# Minibinder design against CupB1

The target was the type I pilus biogenesis protein CupB1 from Pseudomonadota.

Target sequence: MKRTAIASLLALASCLPAVSQAADGKIQFEGSISDATCLINGNAPGENNVTYVNLGSGIPLSKFTAVNKGSDYAEFALNLSGPQCANGKKVSIAFDPNGNGNIDQSTGNLVLIGSSAADGVQIEVSNNYKGTGTDGDVDNKAKIQLGQAESAPQQATIAGNTAQLFYRARYIQTKATVKAGAGVSYIRYILAYQ

Starting binder sequence: MSDKEMRKLMYKLAKIASALIKEYGDKVSDEELRRKVEEALRRLAEEAGYEVKVKVENGVLFVYLYDKEGELAMMLEIPLKEQ

The predicted pose of the binder on its target:
Amino acid sequence: MKRTAIASLLALASCLPAVSQAADGKIQFEGSISDATCLINGNAPGENNVTYVNLGSGIPLSKFTAVNKGSDYAEFALNLSGPQCANGKKVSIAFDPNGNGNIDQSTGNLVLIGSSAADGVQIEVSNNYKGTGTDGDVDNKAKIQLGQAESAPQQATIAGNTAQLFYRARYIQTKATVKAGAGVSYIRYILAYQ
Amino acid sequence: MSDKEMRKLMYKLAKIASALIKEYGDKVSDEELRRKVEEALRRLAEEAGYEVKVKVENGVLFVYLYDKEGELAMMLEIPLKEQ
């Protein structure tokens, strides 16, 4: 069965720079056809779409009187919009589902980052649901145990090419002694459409 | 499947996909990442009664779940870079 396989290989190999007598130029049509997705707070999903939440500056240490006491809540939202934010779809999010961000798994809170970070304080994230509640838990202001699946996460139905998901966050005391410092952290999230 | 059960499934799929993106996303081509994620999700999706397809496009990894009738039941949108 000598060179029959090699003849086949040579046919494959002779697929063939010589056959590359492609045209002297091309006309390239570009575009895409994709599934509809929403803008998030006015921007496309992905790189550089950051939602900033200000939890307050200069919060006095006297706010932290015991473990599980915290600063005032700051409310924030993910506002979904755009002509491709398709009506009738349901949207929800998963906060940092791989569990590798700045999450303290024992508390379900965000750890503060950086060499000058405050100590004894973390960031608590909670739902701040403002819907009518026809789909399960209606007054969902519950703390989100970051790093775990929520039992009743917010879900919004897109109407008028918009939807909103409402949250709140605060600093929360996690140790008996709090040391002043920077209060910066972040969390990633994933949108799910149904 | 109930909406609550679907959202739990979504979280599990997102967790697996996110972890693979973190581990391999800058080490393999987009096509190889697509294959790794699709293969990793297949059993969990099938146990729940869905067929999974994964696509990478414009810096976003999409996970699609189709029911037995071929209708789309869920789509996840996962940026390959942090947002």
């Amino acid at each position: 069965m000598k060179r029959t396989a090699i003849a086949s290989l040579l046919a494959l190999a002779s697929c063939l720079p010589a056959v590359s007598q492609a045209a002297d130029g091309k006309i390239q049509f570009e575009g895409s056809i994709s599934d509809a997705t929403c803008l998030i707070n006015g921007n496309a999903p992905g790189e550089n779409n950051v939602t900033y939440v200000n939890l307050g500056s200069g919060i006095p240490l006297s706010k932290f009187t015991a473990v599980n006491k915290g600063s005032d809540y700051a409310e924030f939202a993910l506002n979904l919009s755009g002509p491709q934010c398709a009506n009738g779809k349901k949207v929800s999010i998963a906060f940092d589902p791989n569990g590798n961000g700045n999450i303290d798994q024992s508390t379900g809170n965000l750890v503060l980052i950086g060499s000058s970070a405050a100590d004894g304080v973390q960031i608590e994230v909670s739902n701040n649901y403002k819907g009518t509640g026809t789909d399960g838990d209606v007054d969902n202001k519950a703390k989100i145990q970051l790093g775990q699946a929520e039992s009743a996460p917010q879900q919004a139905t897109i109407a008028g090419n918009t939807a909103q998901l409402f949250y709140r966050a605060r600093y929360i005391q996690t140790k008996a002694t709090v040391k002043a410092g920077a209060g910066v952290s972040y969390i990633r999230y994933i949108l799910a459409y149904q | 499947m109930s909406d609550k059960e679907m959202r739990k499934l979504m979280y599990k799929l997102a967790k697996i996909a996110s972890a693979l993106i973190k581990e391999y996303g800058d080490k393999v081509s987009d096509e190889e990442l697509r294959r790794k994620v699709e293969e990793a999700l297949r059993r969990l999706a099938e146990e729940a009664g869905y067929e999974v397809k994964v696509k990478v496009e414009n810096g976003v990894l999409f996970v699609y779940l189709y029911d037995k009738e071929g209708e789309l039941a869920m789509m996840l949108e996962i940026p390959l870079k942090e947002q």

All structures and binding effects described here were predicted by computation, not measured in a laboratory.

## The first helix and the binder's strands

The first step, Y11T/A73S, ranked far lower than the starting design and was dropped. Tyr11, on the binder's first helix, had rested against target Ala94, Pro97, Gln148 and Ala149 and hydrogen-bonded to the backbone of Gly147 and Gln148. Binder Ala73, on the third strand, had only grazed target Gln194. The variant could not be placed reliably on the target. Threonine is probably too short to replace the ring, but neither substitution was tested alone.

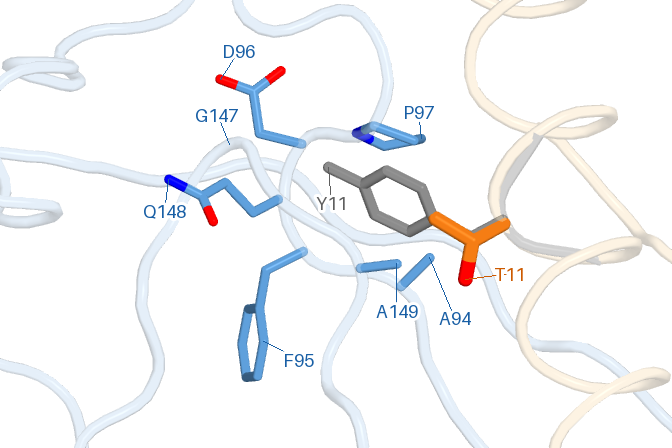
Y11T is laid onto the earlier pose near target Ala94, Pro97 and Gly147 to Ala149, with the old side chain gray, the new one orange and target residues blue. Here and below, any dashes link polar atoms that lie close in one sampled model; the discussion ignores those that don't recur across predictions.

K55E, on the binder's first strand, left predicted affinity about the same and was not kept. The lysine had made marginal contact with target Asp35, whereas the glutamate lay against Ser32. Reversing the charge at this loosely engaged position seemed to matter little.

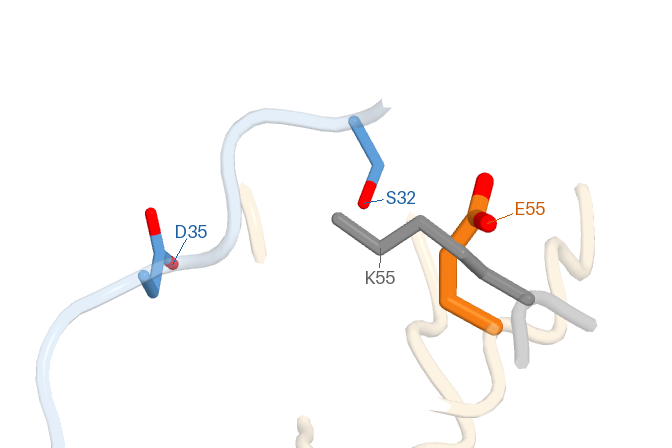
K55E is shown with target Ser32 and Asp35.

F62Y/E77D was strongly disfavored by the calculation and was discarded. Phe62, on the binder's second strand, had just reached target Thr37. Glu77, on the third, had hydrogen-bonded to Thr37, contacted Pro45 and Tyr193, and paired its backbone with that of target Leu191. No dependable binding arrangement emerged for the variant. The shorter aspartate may have fallen short of those contacts, or the added hydroxyl may have crowded the site.

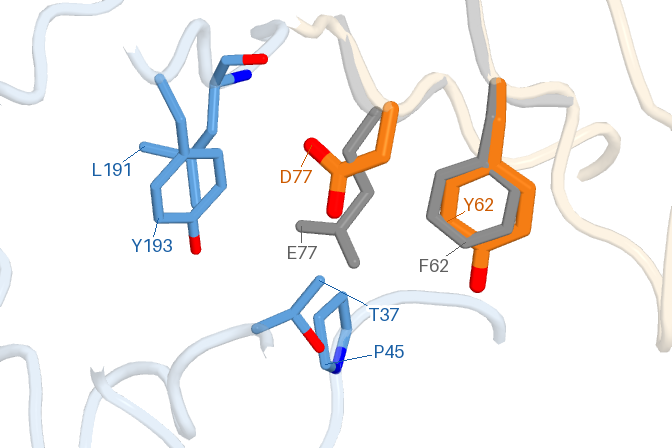
F62Y/E77D is laid onto the earlier pose beside target Thr37, Pro45, Leu191 and Tyr193.

## The target-facing side of the first helix

With R7Y, predicted affinity increased greatly, and the variant became the best design so far. Binder Arg7 had leaned only on target Pro153. The tyrosine also covered Ser92, Ile93, Ala149 and Glu150, and hydrogen-bonded to the Ile93 backbone. Elsewhere, binder Tyr11 gained contact with target Gly147, and binder Met74 with target Gln194. A broad, rigid ring probably filled the space between the target's strand and loop better than a flexible, charged chain.

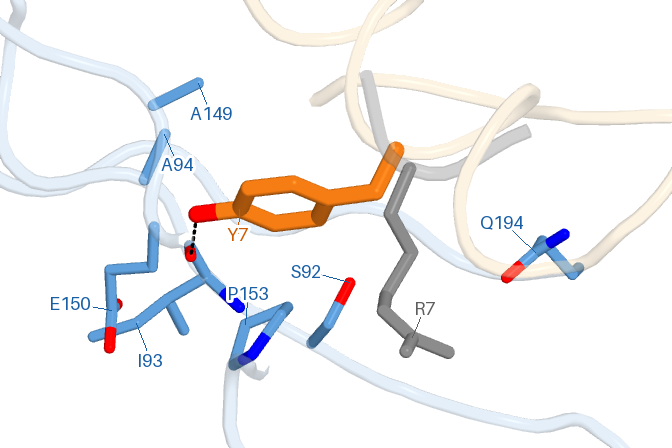
R7Y is shown among target Ser92, Ile93, Ala149, Glu150 and Pro153.

K22N ranked higher again and was carried forward. Farther along the binder's helix, Lys22 had formed a salt bridge with target Asp96, contacted Asn98 and hydrogen-bonded to the Gly99 backbone, but it also sat near the positive charge of Arg188. The neutral asparagine hydrogen-bonded to that arginine instead. Turning a repulsion into a hydrogen bond apparently outweighed the lost salt bridge.

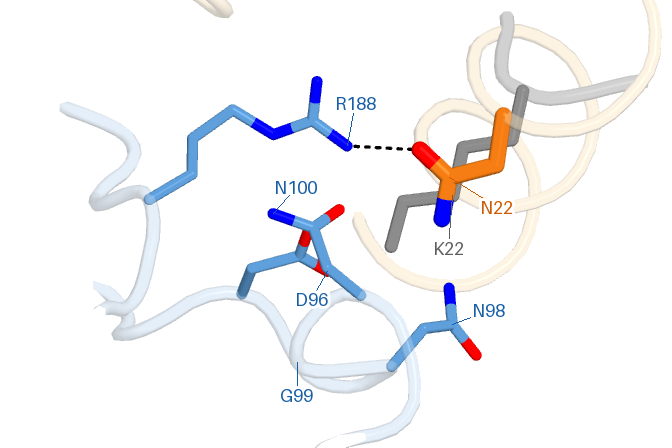
K22N is shown with target Asp96, Asn98, Gly99 and Arg188.

Y11W made no appreciable difference to the ranking, so tyrosine stayed. The binder's tryptophan still lay against target Pro97, Gly147, Gln148 and Ala149, but gave up the Ala94 contact and both backbone hydrogen bonds. Nearby, binder Tyr7 lost contact with target Ser92 and moved its hydrogen bond from Ile93 to Glu150. The larger ring's surface may have offset what was lost.

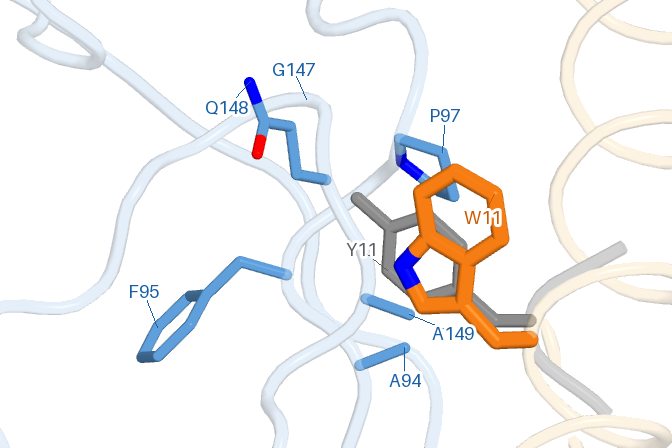
Y11W is shown with target Ala94, Pro97, Gly147, Gln148 and Ala149.

## The strands and the C-terminal tail

Y64F, on the binder's second strand, was expected neither to help nor to hurt and was set aside. The ring remained against target Asp35, while the hydrogen bond to it disappeared along with the hydroxyl. That bond was probably worth little more than the same groups would gain from water.

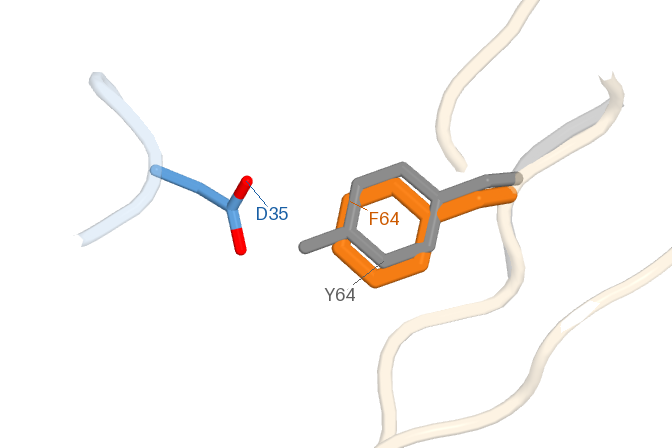
Y64F is shown beside target Asp35.

Predicted affinity decreased with E77P/E82W, which was not kept. Binder Glu77 had contacted target Thr37, Pro45 and Leu191, whereas proline touched only Tyr193 and lost the backbone pairing with Leu191. In the binder's tail, Glu82 had hardly met target Glu47, while tryptophan spread over Arg188, Tyr189 and Ile190 and made a backbone hydrogen bond to Arg188. The helix also lost hydrogen bonds to target Asp96 and Asn98. Proline has no backbone NH to donate, so disrupted strand pairing was a plausible cause, although the two substitutions were not separated.

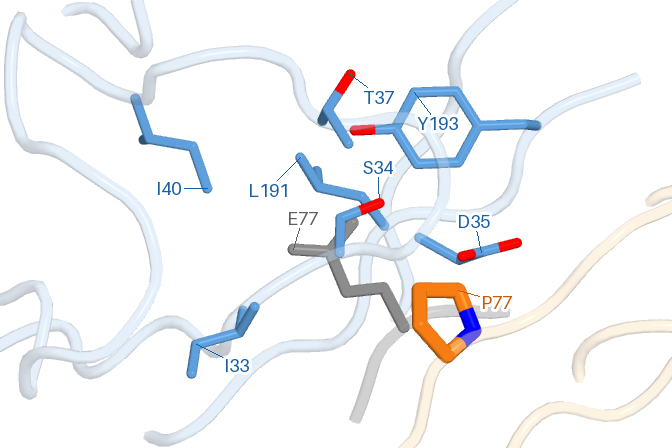
E77P is shown with target Thr37, Leu191 and Tyr193.

The calculation favored Y11W/M74A, making it the best design so far. Binder Trp11 again covered target Pro97 and Gly147 to Ala149 without the tyrosine's hydrogen bonds. On the third strand, Met74 had pressed against target Gln194, while alanine only brushed Tyr193 and Gln194. Binder Met10 now contacted Gln194, and binder Asp3 made a backbone hydrogen bond to it and reached target Gln155. Since Y11W alone had been neutral, the gain probably depended on M74A, which may have made room for the helix to settle around the target's last residue.

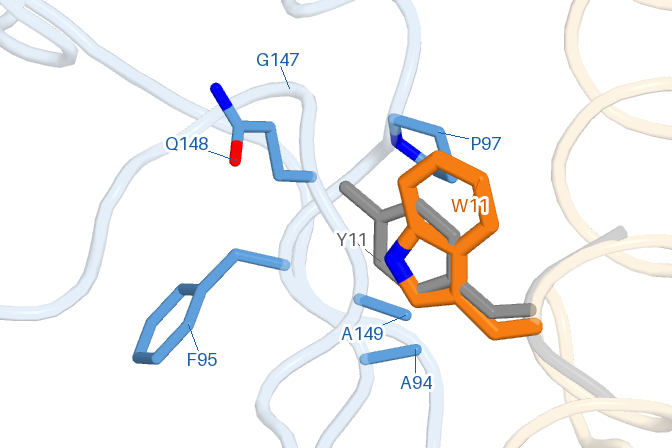
Y11W is shown against target Pro97, Gly147, Gln148 and Ala149.

E82F ranked level with the best design so far and was not adopted. In that design, binder Glu82 hydrogen-bonded to target Asn100 and touched Tyr186. Phenylalanine lay against both and against Arg188, apparently exchanging a polar bond for nonpolar contact of similar value.

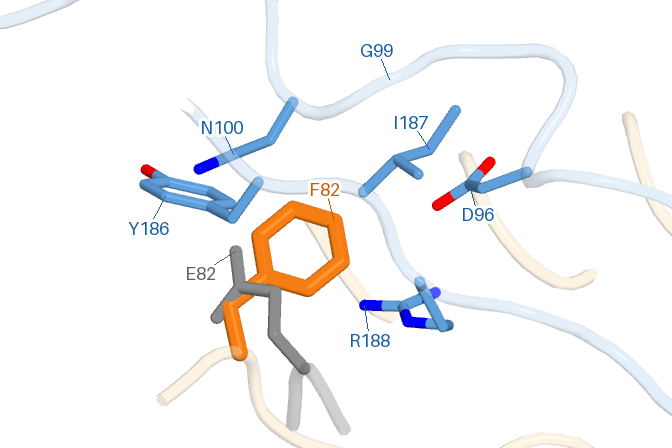
E82F is shown with target Asn100, Tyr186 and Arg188.

Predicted affinity also held steady with E82L, and the glutamate remained. The binder's leucine contacted target Tyr186 and Arg188 but lost the bond to Asn100. With acidic, aromatic and aliphatic residues performing alike, this tail position seemed tolerant.

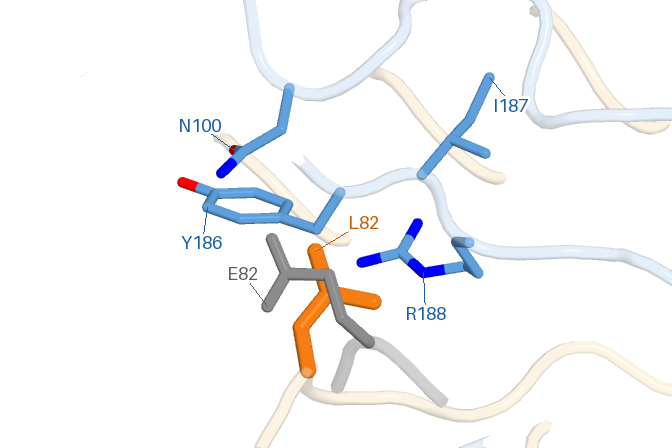
E82L is shown with target Asn100, Tyr186 and Arg188.

## The edges of the interface

A19Q, on the binder's first helix, had no clear effect on the ranking and was left out. Both alanine and glutamine only skimmed target Asn98, so the longer polar side chain found no new partner.

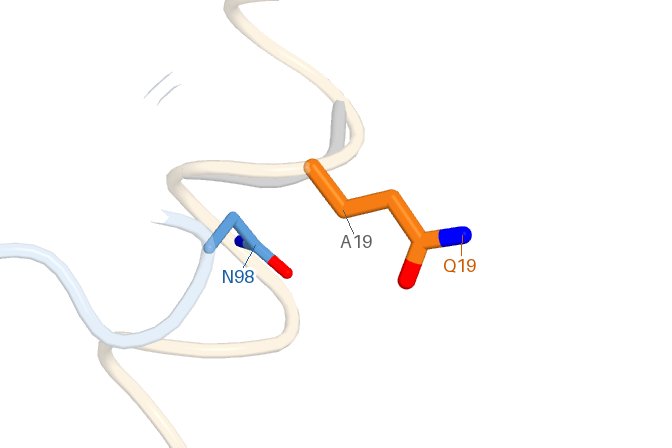
A19Q is shown near target Asn98.

A19K was likewise neither favored nor disfavored, and alanine was retained. The binder's lysine made the same faint contact with target Asn98, suggesting that this position lay too far out for length or charge to matter.

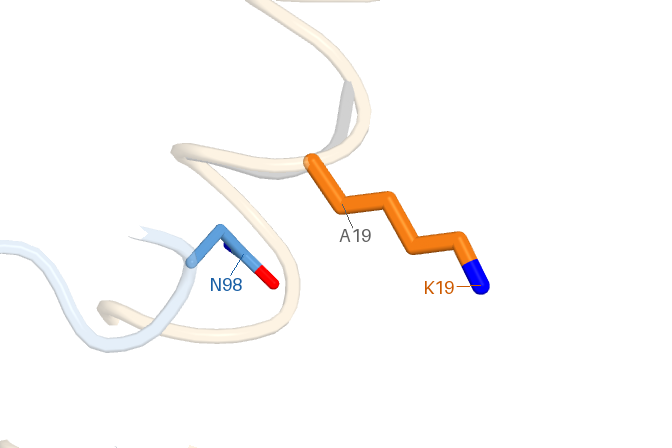
A19K is shown near target Asn98.

N58Y/F62K left predicted affinity essentially unchanged and was not carried forward. Asn58, in a binder loop, had scarcely touched target Pro45, whereas tyrosine reached Lys2 and Ser32. At binder position 62, the phenylalanine's contact with target Thr37 gave way to a lysine hydrogen bond with the Asp35 backbone. Binder Leu76 also lost contact with target Ile190. These gains and losses may have canceled, or each may have been small.

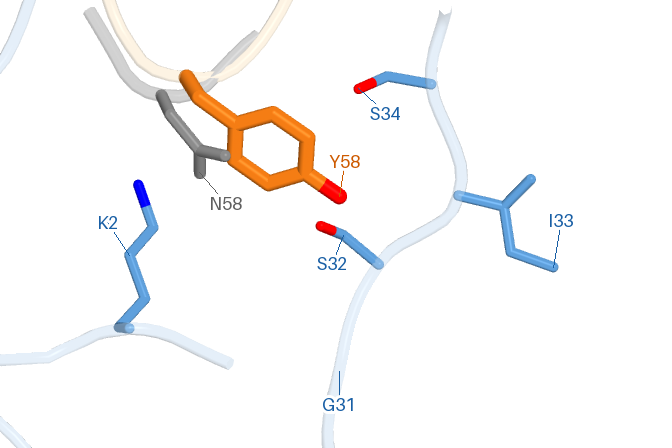
N58Y is shown with target Lys2, Ser32 and neighboring residues.

## Positions 7 and 11 of the helix

Y7N ranked lower than the best design so far and was rejected. Binder Tyr7 had covered target Ser92, Ile93 and Pro153 and hydrogen-bonded to the Ile93 backbone. Asparagine offered a hydrogen bond to Gln194 instead, and binder Asp3 lost its contacts with target Gln155 and Gln194. A small polar group seemed a poor replacement for the ring's surface.

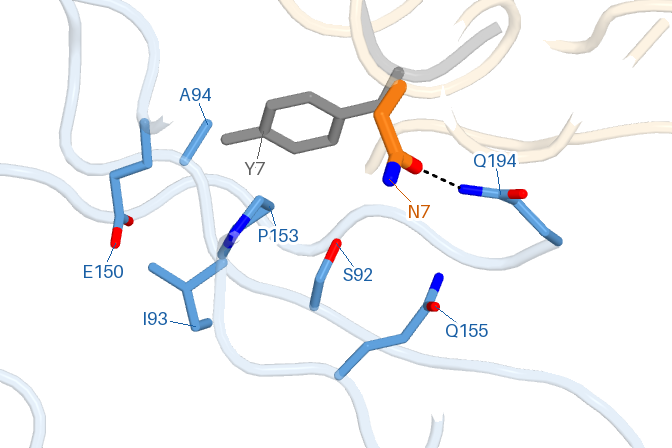
Y7N is shown with target Ser92, Ile93, Pro153 and Gln194.

Y7A was also expected to hurt binding, so tyrosine stayed. The binder's alanine barely reached target Gln194 and left Ser92, Ile93 and Pro153 uncovered, while binder Asp3 lost the same two contacts. This suggested that the ring both filled the site and helped position the start of the helix.

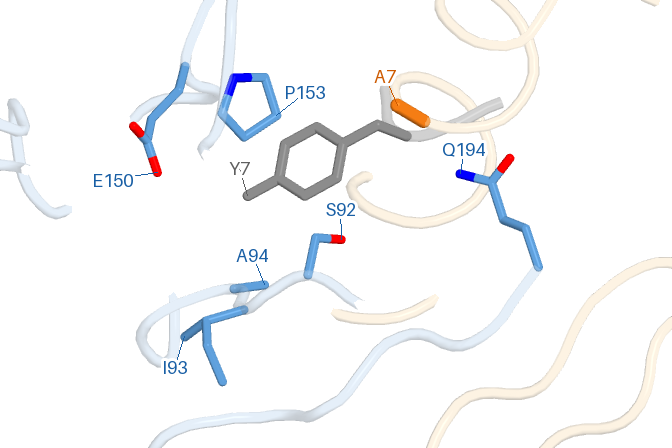
Y7A is shown with target Ser92, Ile93, Pro153 and Gln194.

The reversion W11Y ranked about the same, and tryptophan was kept. Binder Tyr11 recovered its contact with target Ala94 and its hydrogen bonds to the Gly147 and Gln148 backbone, while binder Ala14 lost contact with target Ile190. The two rings were thus interchangeable with either methionine or alanine at position 74, which pointed to M74A as the source of the earlier paired gain.

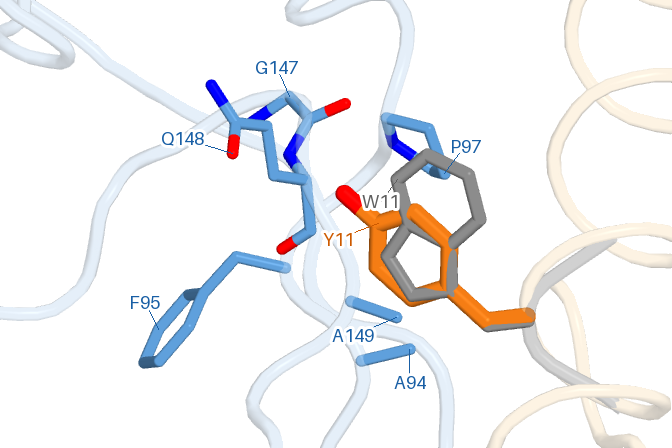
W11Y is shown with target Ala94, Pro97, Gly147 and Gln148.

With Y7F, predicted affinity stayed about the same, and the substitution was not adopted. The binder's phenylalanine lacked the hydrogen bond to target Ile93, but still covered Ser92, Ile93 and Pro153 and added Ala94 and Ala192. Set beside arginine, asparagine and alanine, this suggested that the aromatic ring mattered more than its hydroxyl.

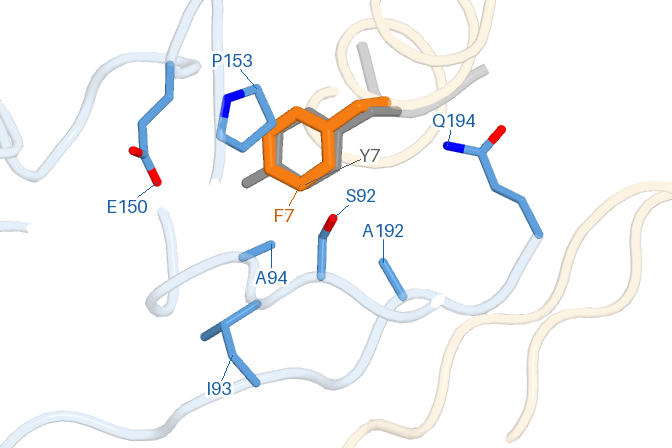
Y7F is shown among target Ser92, Ile93, Ala94, Pro153 and Ala192.

## The complex as a whole

The best design overall carried R7Y/Y11W/K22N/M74A. It ranked far higher than the starting design, and its interface was predicted with confidence.

Final binder sequence: MSDKEMYKLMWKLAKIASALINEYGDKVSDEELRRKVEEALRRLAEEAGYEVKVKVENGVLFVYLYDKEGELAAMLEIPLKEQ

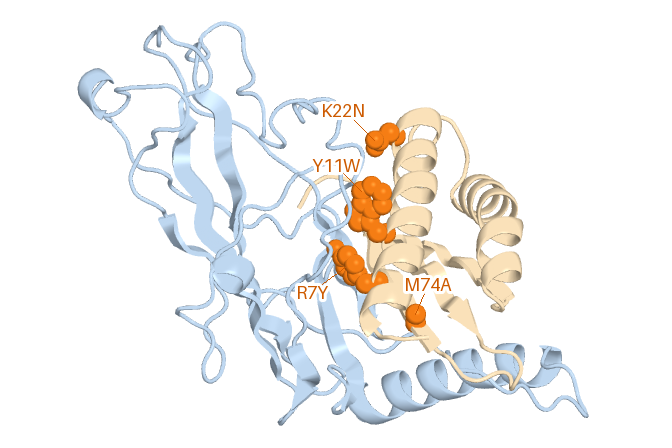
The final complex shows the target in pale blue and the binder in pale orange, with side chains that differ from the start as orange spheres.

The predictions favored a binder that laid its first helix across the target and paired its third strand with the target's C-terminal strand. The clearest preference was for tyrosine or phenylalanine at binder position 7, against target Ser92, Ile93 and Pro153. Arginine, asparagine and alanine all ranked lower there. At binder position 11, either tyrosine or tryptophan suited target Pro97 and the Gly147 to Ala149 loop. Neutral asparagine was preferred to lysine at binder position 22, beside target Arg188, and a small side chain appeared best at binder position 74, near target Gln194.

Binder Met75 and Glu77 made the backbone pairing with target Tyr193 and Leu191, while binder Met10, Ala14, Leu76 and Ile78 provided nonpolar cover for target Ile190 and Ala192. Binder positions 19, 55, 58 and 64 tolerated the substitutions tried, and position 82 accepted phenylalanine or leucine, all without predicted gain. The calculations argued against shrinking the ring at position 7 or placing a positive charge next to target Arg188. Threonine at binder position 11 and aspartate or proline at 77 also looked best avoided, though each was tested only alongside another substitution.